# Reading the interface of a minibinder against MobA

The starting design is a 63-residue minibinder whose two helices lie against molybdopterin-guanine dinucleotide biosynthesis protein A (MobA) from Thalassotalea. All structures and outcomes here are computed, so any change in binding is a prediction rather than a measurement.

Target sequence: MRRRKPKIYGVILAGGPSSLMGEDKALLRLGDETLLDRNTRLLESLGVKEVLVCRNEEGCLHDIYENAGPMAGIHSALMKTKSAKVANTLLVMPIDMPFLDKRIMEDLLSFGNAMRCAVTYSNYQLPLYLPNSAENREFAKVVALSKEDRSIKRYLNIINSTQVNSTELDKLLSMNDKKDWQRALLSLNT

Starting binder: NKLTPENITDEQRKEVYEEMRIYAKMFGDFQDMDEEDFTPEQKKESEEVTIRLMELIYLLQPP

Structure prediction before any mutation:
Amino acid sequence: MRRRKPKIYGVILAGGPSSLMGEDKALLRLGDETLLDRNTRLLESLGVKEVLVCRNEEGCLHDIYENAGPMAGIHSALMKTKSAKVANTLLVMPIDMPFLDKRIMEDLLSFGNAMRCAVTYSNYQLPLYLPNSAENREFAKVVALSKEDRSIKRYLNIINSTQVNSTELDKLLSMNDKKDWQRALLSLNT
Amino acid sequence: NKLTPENITDEQRKEVYEEMRIYAKMFGDFQDMDEEDFTPEQKKESEEVTIRLMELIYLLQPP
Repeated sequence: MRRRKPKIYGVILAGGPSSLMGEDKALLRLGDETLLDRNTRLLESLGVKEVLVCRNEEGCLHDIYENAGPMAGIHSALMKTKSAKVANTLLVMPIDMPFLDKRIMEDLLSFGNAMRCAVTYSNYQLPLYLPNSAENREFAKVVALSKEDRSIKRYLNIINSTQVNSTELDKLLSMNDKKDWQRALLSLNT
Repeated sequence: NKLTPENITDEQRKEVYEEMRIYAKMFGDFQDMDEEDFTPEQKKESEEVTIRLMELIYLLQPP
């Protein structure tokens, strides 16, 4: 069979100026763990081969193209995990969507594994199932180096990603301000 | 009428998701096997699982 399951690498986009209330979102705490630790644990629970943290810090994956936004992180992760022998795939998640859980992430993996293309939930650019093809690597570079639009949204349009409608929209909520953080604390601290 | 991405309700979408998860597991199990080792029955089942899974995914995509 030429349709082996791809090896999945977890990727956490945790770089750049990502702050809330004057603090780095990745280091905000829910109970006994940071958001970064929480996302790492989630990805590990999905059985990924390795978790790559895109962050300018010792032991993390640094961007090949500096100051180029989240597409620089995605491109560096694609370059780190490319293989001539094995179909590799990234499962990319942001730091600011704390309600993501194992089930909504497993569903995304199922869609991507079956369709063999880049997949997101409708109206969202993350989380992202992203096959590590030569084309997807090249377009990630092109977008990361763009002068005008370096967004994940533009990248997904260029590579013709597929969208799937979620029945669990509450899990796709992001944290944009203090009110969102307070809601996360109330909902996720048991 | 037949279920389509255009007429599916939120409650029906939840049911499609449950069935999708079942077929996605079976699809993954076949992916873990070498296709050259399939019996004729496994080959037929693998094809039926694939067809059904893709139908379910289609219902979950935007119109």

Both binder helices cover the target helix carrying Asp107, Phe111 and Ala114. On one side, the binder's Tyr17 and Leu60 hydrogen-bond to the backbone of target Asn165. On the other, its Gln31 and Asp32 meet the target's basic N-terminus. This design is the first template, the best so far, against which mutations are judged.

## Trial 1: Asp32Trp/Met54Asn/Ile57Val/Leu60Ile

In the template, Asp32 forms a salt bridge with target Lys5, while Met54, Ile57 and Leu60 cover the target's Ala114, Met115 and Phe111.

The result is a large predicted loss. The pose shifts, Trp32 meets target Lys5 and Pro6 without a salt bridge, Asn54 loses steady contact, and Val57 and Ile60 leave target Phe111. Thinner hydrophobic packing and the missing charge may both contribute.

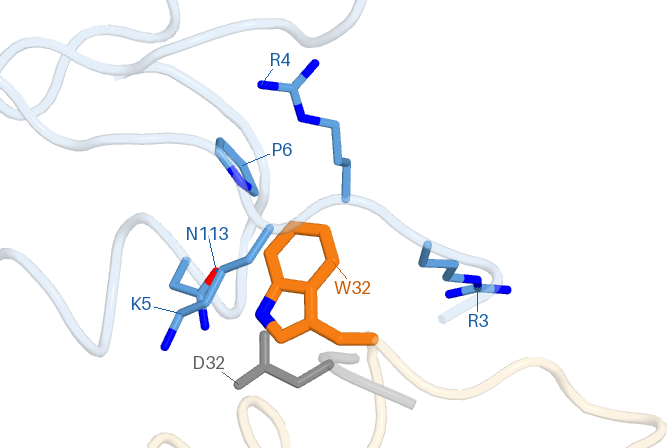
Asp32Trp near target Lys5 and Pro6, with the old binder laid onto the new pose; the old side chain is gray, the new one orange and target residues blue. The close-ups each come from a single predicted structure, whose polar contacts are dashed; some don't hold up in repeat predictions, and the text doesn't count them.

## Trial 2: Lys14Ser/Arg21Gln/Ala24Asn/Met33Tyr

Lys14 rests against target Thr167, Arg21 pairs with target Asp107, and Ala24 grazes target Ser110. Met33 has no regular partner.

Binding is predicted to weaken sharply, and the binder cannot be placed reliably. Glutamine cannot keep the salt bridge, a plausible cause that this combination leaves unproven.

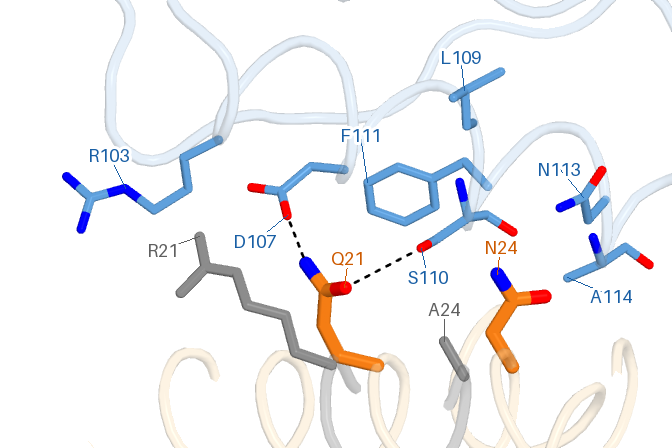
Arg21Gln and Ala24Asn near target Arg103, Asp107 and Ser110.

## Trial 3: Arg13Gly/Gln31Asn/Asp34Glu/Glu35Gln

Arg13 leans on target Thr167, and Gln31 hydrogen-bonds to the target's Asn113 and Arg3 backbone. Asp34 and Glu35 make little or no contact.

These mutations are expected to reduce affinity. Glu34 gains a salt bridge with target Arg2, but Gly13 loses its contact and Asn31, probably too short, makes neither hydrogen bond. Glycine may also loosen the helix.

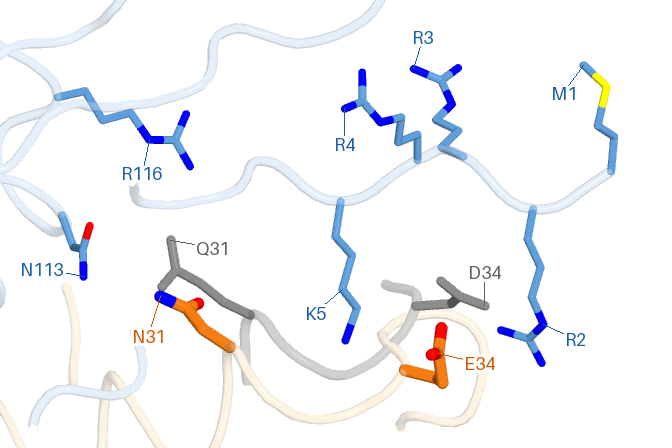
Gln31Asn and Asp34Glu beside target Arg2, Arg3, Lys5 and Asn113.

## Trial 4: Met20Leu

Met20, on the binder's first helix, lies against target Asp107 and Phe111.

The modelled interaction gets much stronger, and this variant becomes the template. Leu20 keeps only the Phe111 contact, while binder Tyr17 now also reaches target Ser166. A less flexible hydrophobic side chain may sit better on the aromatic ring.

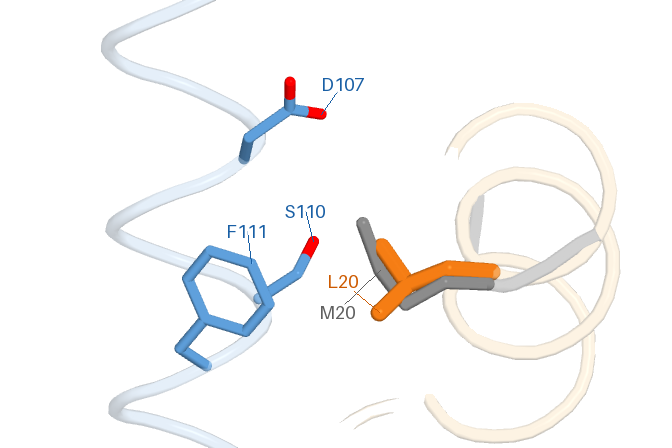
Met20Leu beside target Asp107, Ser110 and Phe111.

## Trial 5: Phe27Tyr

The ring of Phe27 covers target Asn113 and Ala114.

Adding a hydroxyl brings a large predicted loss, with no dependable binding mode. There are no new contacts to interpret, but the site may lack room or a partner for the polar group.

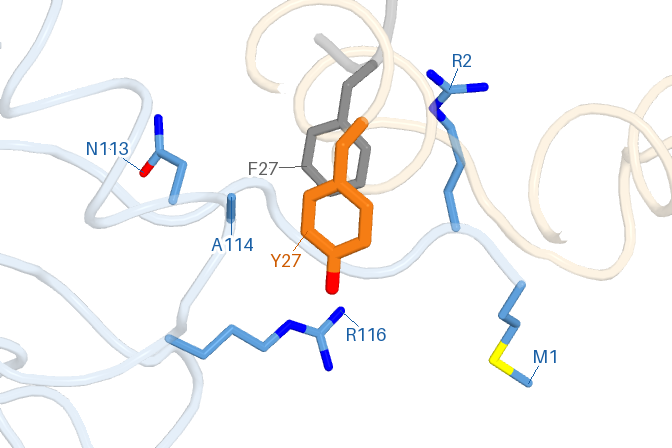
Phe27Tyr near target Asn113, Ala114 and Arg116.

## Trial 6: Asp10Glu

Asp10, early in the first helix, only brushes target Thr167.

Affinity is expected to fall steeply. Glu10 has no stable contact, binder Arg13 leaves target Thr167, and binder Tyr17 trades its hydrogen bond to target Asn165 for one to Asp107. The contacts do not explain why so mild a mutation has this effect.

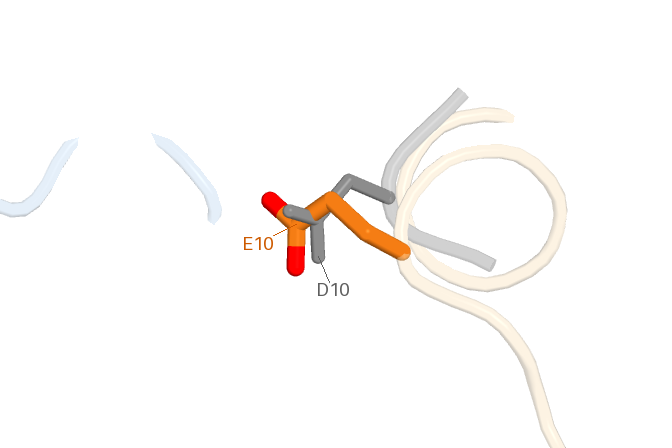
Asp10Glu, with no target residue close enough to be drawn.

## Trial 7: Arg21Lys/Met33Gln/Asp34Gln/Leu53Met

In this template, Arg21 and Asp34 form salt bridges with target Asp107 and Arg4, respectively. Met33 skims target Arg4, and Leu53 sits against target Ala114.

The modelled interaction gets far weaker, and its geometry becomes uncertain. Lysine keeps the charge at position 21, so arginine's shape may matter, although the other mutations could equally be responsible.

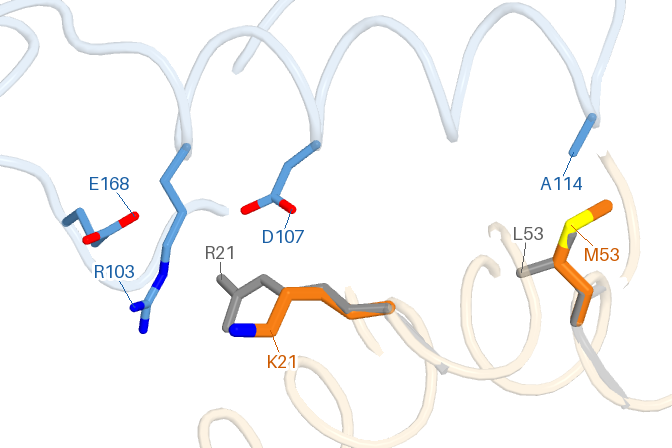
Arg21Lys and Leu53Met near target Asp107 and Ala114, with the variant laid onto the earlier design's pose.

## Trial 8: Asn1Gln/Asp10Glu/Arg13Glu/Leu20Phe

Asn1 makes no lasting contact. Asp10 grazes target Thr167, Arg13 rests on it, and Leu20 meets target Phe111.

Together the mutations give a predicted gain, and all four pass into the new template. Glu13 keeps the Thr167 contact and hydrogen-bonds to target Asn165, while Phe20 spans target Ser110 and Phe111. Either could help, but neither is tested alone. Gln1 and Glu10 have no steady partners. Asp10Glu was unfavorable by itself, so its effect appears to depend on context.

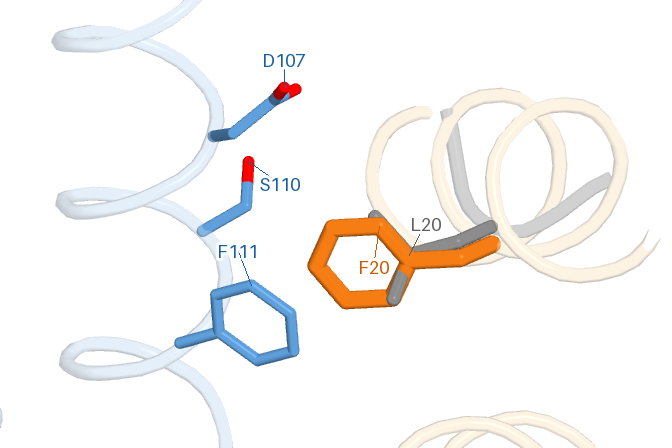
Leu20Phe beside target Asp107, Ser110 and Phe111.

## Trial 9: Tyr17Asn

Tyr17 stretches from target Asp107 and Phe111 to the target's Asn165–Thr167 loop, hydrogen-bonding to the Asn165 backbone.

This mutation is predicted to weaken binding. Asn17 only skims Asp107 and Phe111, and binder Glu13 also loses its bond to Asn165. Asparagine seems too small to link the target's helix and loop, and a new salt bridge from binder Arg21 to target Glu168 does not compensate.

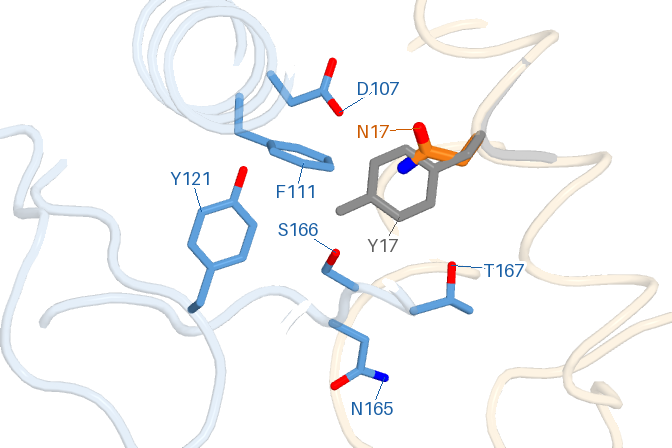
Tyr17Asn among target Asp107, Phe111, Asn165 and Thr167.

## Trial 10: Ser46Ala

Ser46, on the second helix, lightly touches target Arg2.

Predicted affinity is essentially unchanged, and the template stays. Ala46 has no steady contact, suggesting that the hydroxyl contributed little.

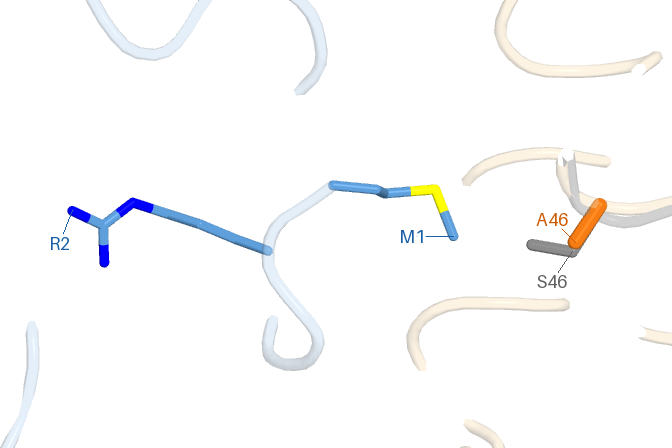
Ser46Ala near target Met1 and Arg2.

## Trial 11: Lys14Thr

Lys14 lies along target Thr167.

The modelled interaction holds about level, so the mutation is not kept. Thr14 just reaches Thr167, and the fuller contact of lysine appears dispensable.

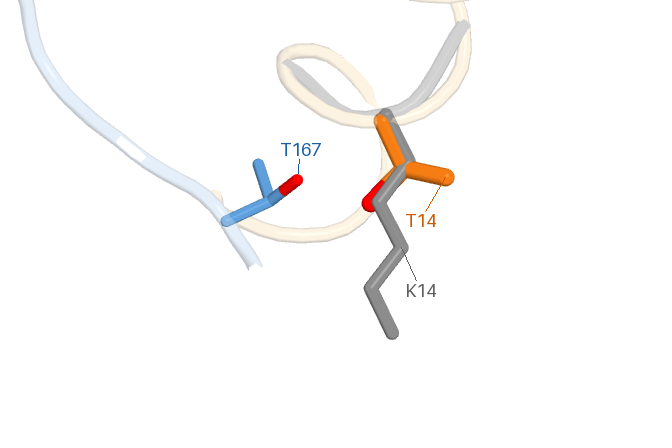
Lys14Thr beside target Thr167.

## Trial 12: Thr50Gln

Thr50, on the second helix, has no consistent target partner.

No real change in binding is predicted, and Thr50 remains. Gln50 brushes target Met1 and Arg2, probably too lightly to matter, while binder Phe27 loses contact with target Ala114.

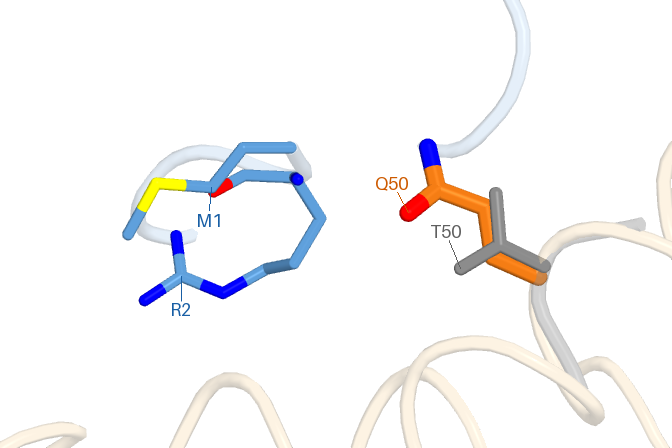
Thr50Gln near target Met1 and Arg2.

## Trial 13: Leu53Lys

Leu53 helps enclose the methyl group of target Ala114.

A large predicted loss follows. Lys53 still reaches Ala114, but binder Phe27 comes off it, and binder Gln31 loses its bond to the target's Arg3 backbone. A charge probably disturbs this nonpolar cluster.

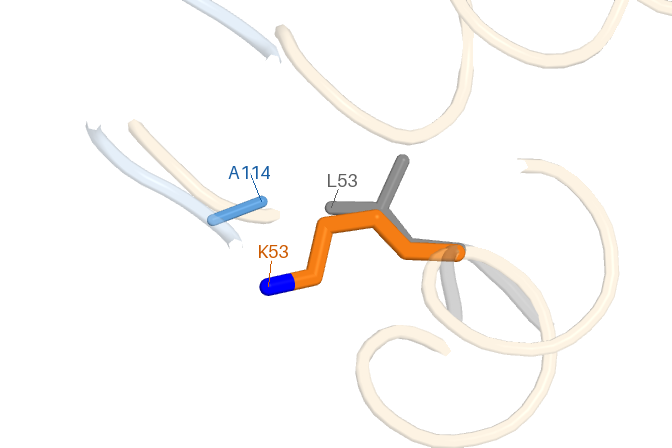
Leu53Lys beside target Ala114.

## Trial 14: Ile57Ser

Ile57 nestles against target Phe111 and Met115.

The mutation is expected to reduce affinity greatly. Ser57 touches only Phe111, and binder Gln31 loses its hold on target Arg3 and Lys5. Although binder Gln61 now meets Met115, a small polar residue likely leaves this hydrophobic patch underfilled.

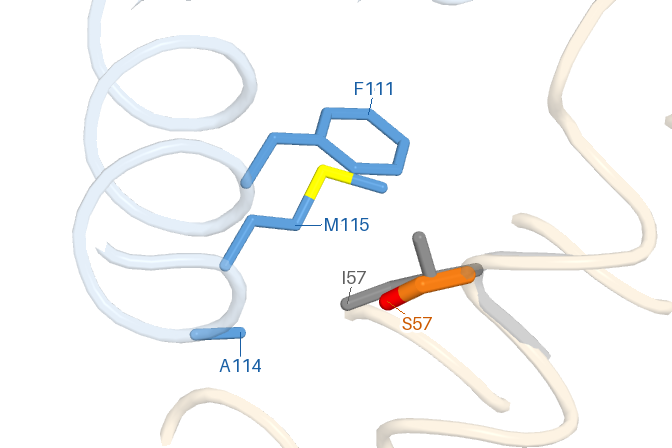
Ile57Ser near target Phe111, Ala114 and Met115.

## Trial 15: Phe27His/Ser46Tyr/Leu53Met/Pro62Ser

Phe27 and Leu53 both contact target Ala114, Ser46 grazes target Arg2, and Pro62 rests on target Gln163.

The modelled interaction gets weaker. Ser62 hydrogen-bonds to target Ser122 and Asn165, Met53 keeps its contact, and Tyr46 skims target Arg3. However, His27 hardly reaches Ala114, and binder Gln31 loses its bond to target Asn113. A more polar ring at position 27 is a suspect, as in trial 5, though it is not isolated here.

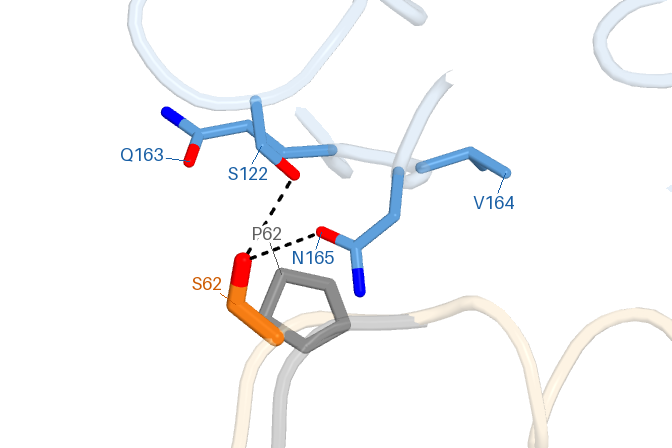
Pro62Ser near target Ser122, Gln163 and Asn165.

## Trial 16: Phe20Tyr/Phe30Tyr/Met33Gln/Gln61Ser

Phe20 covers target Ser110 and Phe111. Phe30, Met33 and Gln61 make glancing contacts with target Arg2, Arg4 and the region around Gln163, respectively.

Binding is predicted to weaken greatly, and no trustworthy pose emerges. Burying a hydroxyl at position 20 could be costly, but the blame cannot be assigned.

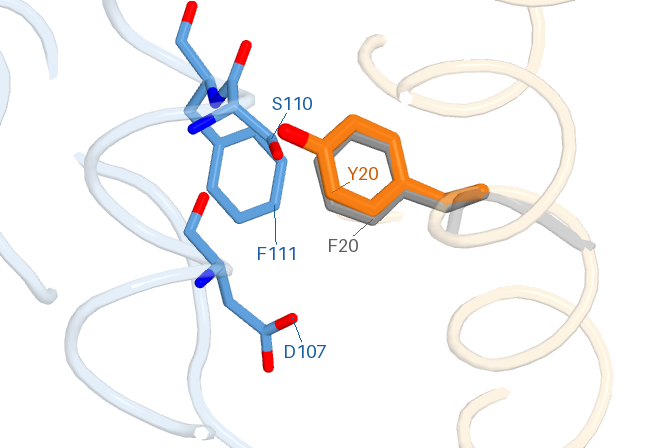
Phe20Tyr near target Asp107, Ser110 and Phe111, with the variant laid onto the earlier design's pose.

## Trial 17: Met54Tyr

Met54 also lies against target Ala114.

Expected affinity stays about the same, and the template is retained. Tyr54 keeps the contact and adds a hydrogen bond to the Ala114 backbone, whose benefit may be offset by the cost of shedding water.

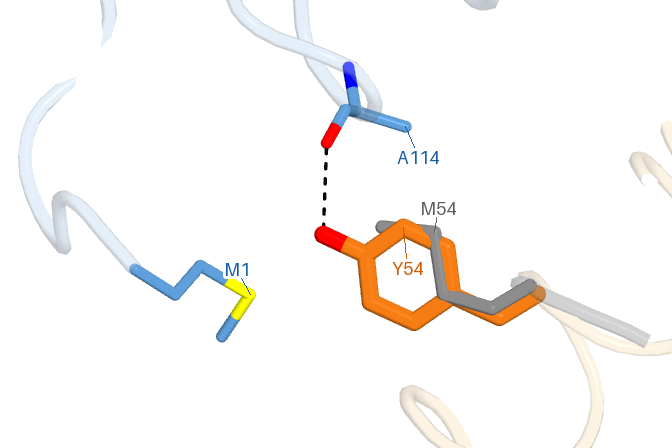
Met54Tyr near target Met1 and Ala114.

## What the target wants

The best design is the template from trial 8. It differs from the start by Asn1Gln/Asp10Glu/Arg13Glu/Met20Phe and shows a large predicted gain, with a confidently modelled interface.

Final binder: QKLTPENITEEQEKEVYEEFRIYAKMFGDFQDMDEEDFTPEQKKESEEVTIRLMELIYLLQPP

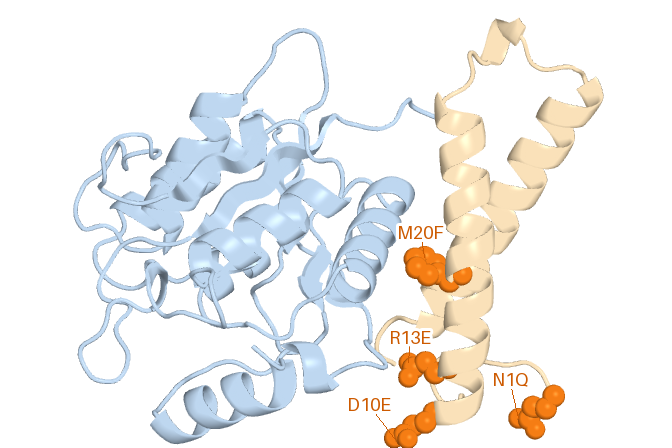
The final complex, with the target pale blue, the binder pale orange and side chains that differ from the start as orange spheres.

The predictions favor nonpolar cover over target Phe111, Ala114 and Met115: leucine or phenylalanine at binder position 20, with Phe27, Leu53 and Ile57. Binder Tyr17 supplies the long reach from that surface to the target's Asn165 loop.

Around this core, the favored design pairs binder Arg21, Asp32 and Asp34 with target Asp107, Lys5 and Arg4, and uses Glu13, Gln31 and the Leu60 backbone for hydrogen bonds. These positions were only changed in combinations, so their individual worth is less certain.

Binder positions 14, 46, 50 and 54 tolerate the single mutations tried. The predictions argue against shrinking Tyr17 or placing a hydroxyl at 27, a charge at 53 or a small polar residue at 57, and they do not reward new hydrogen bonds that come with poorer packing.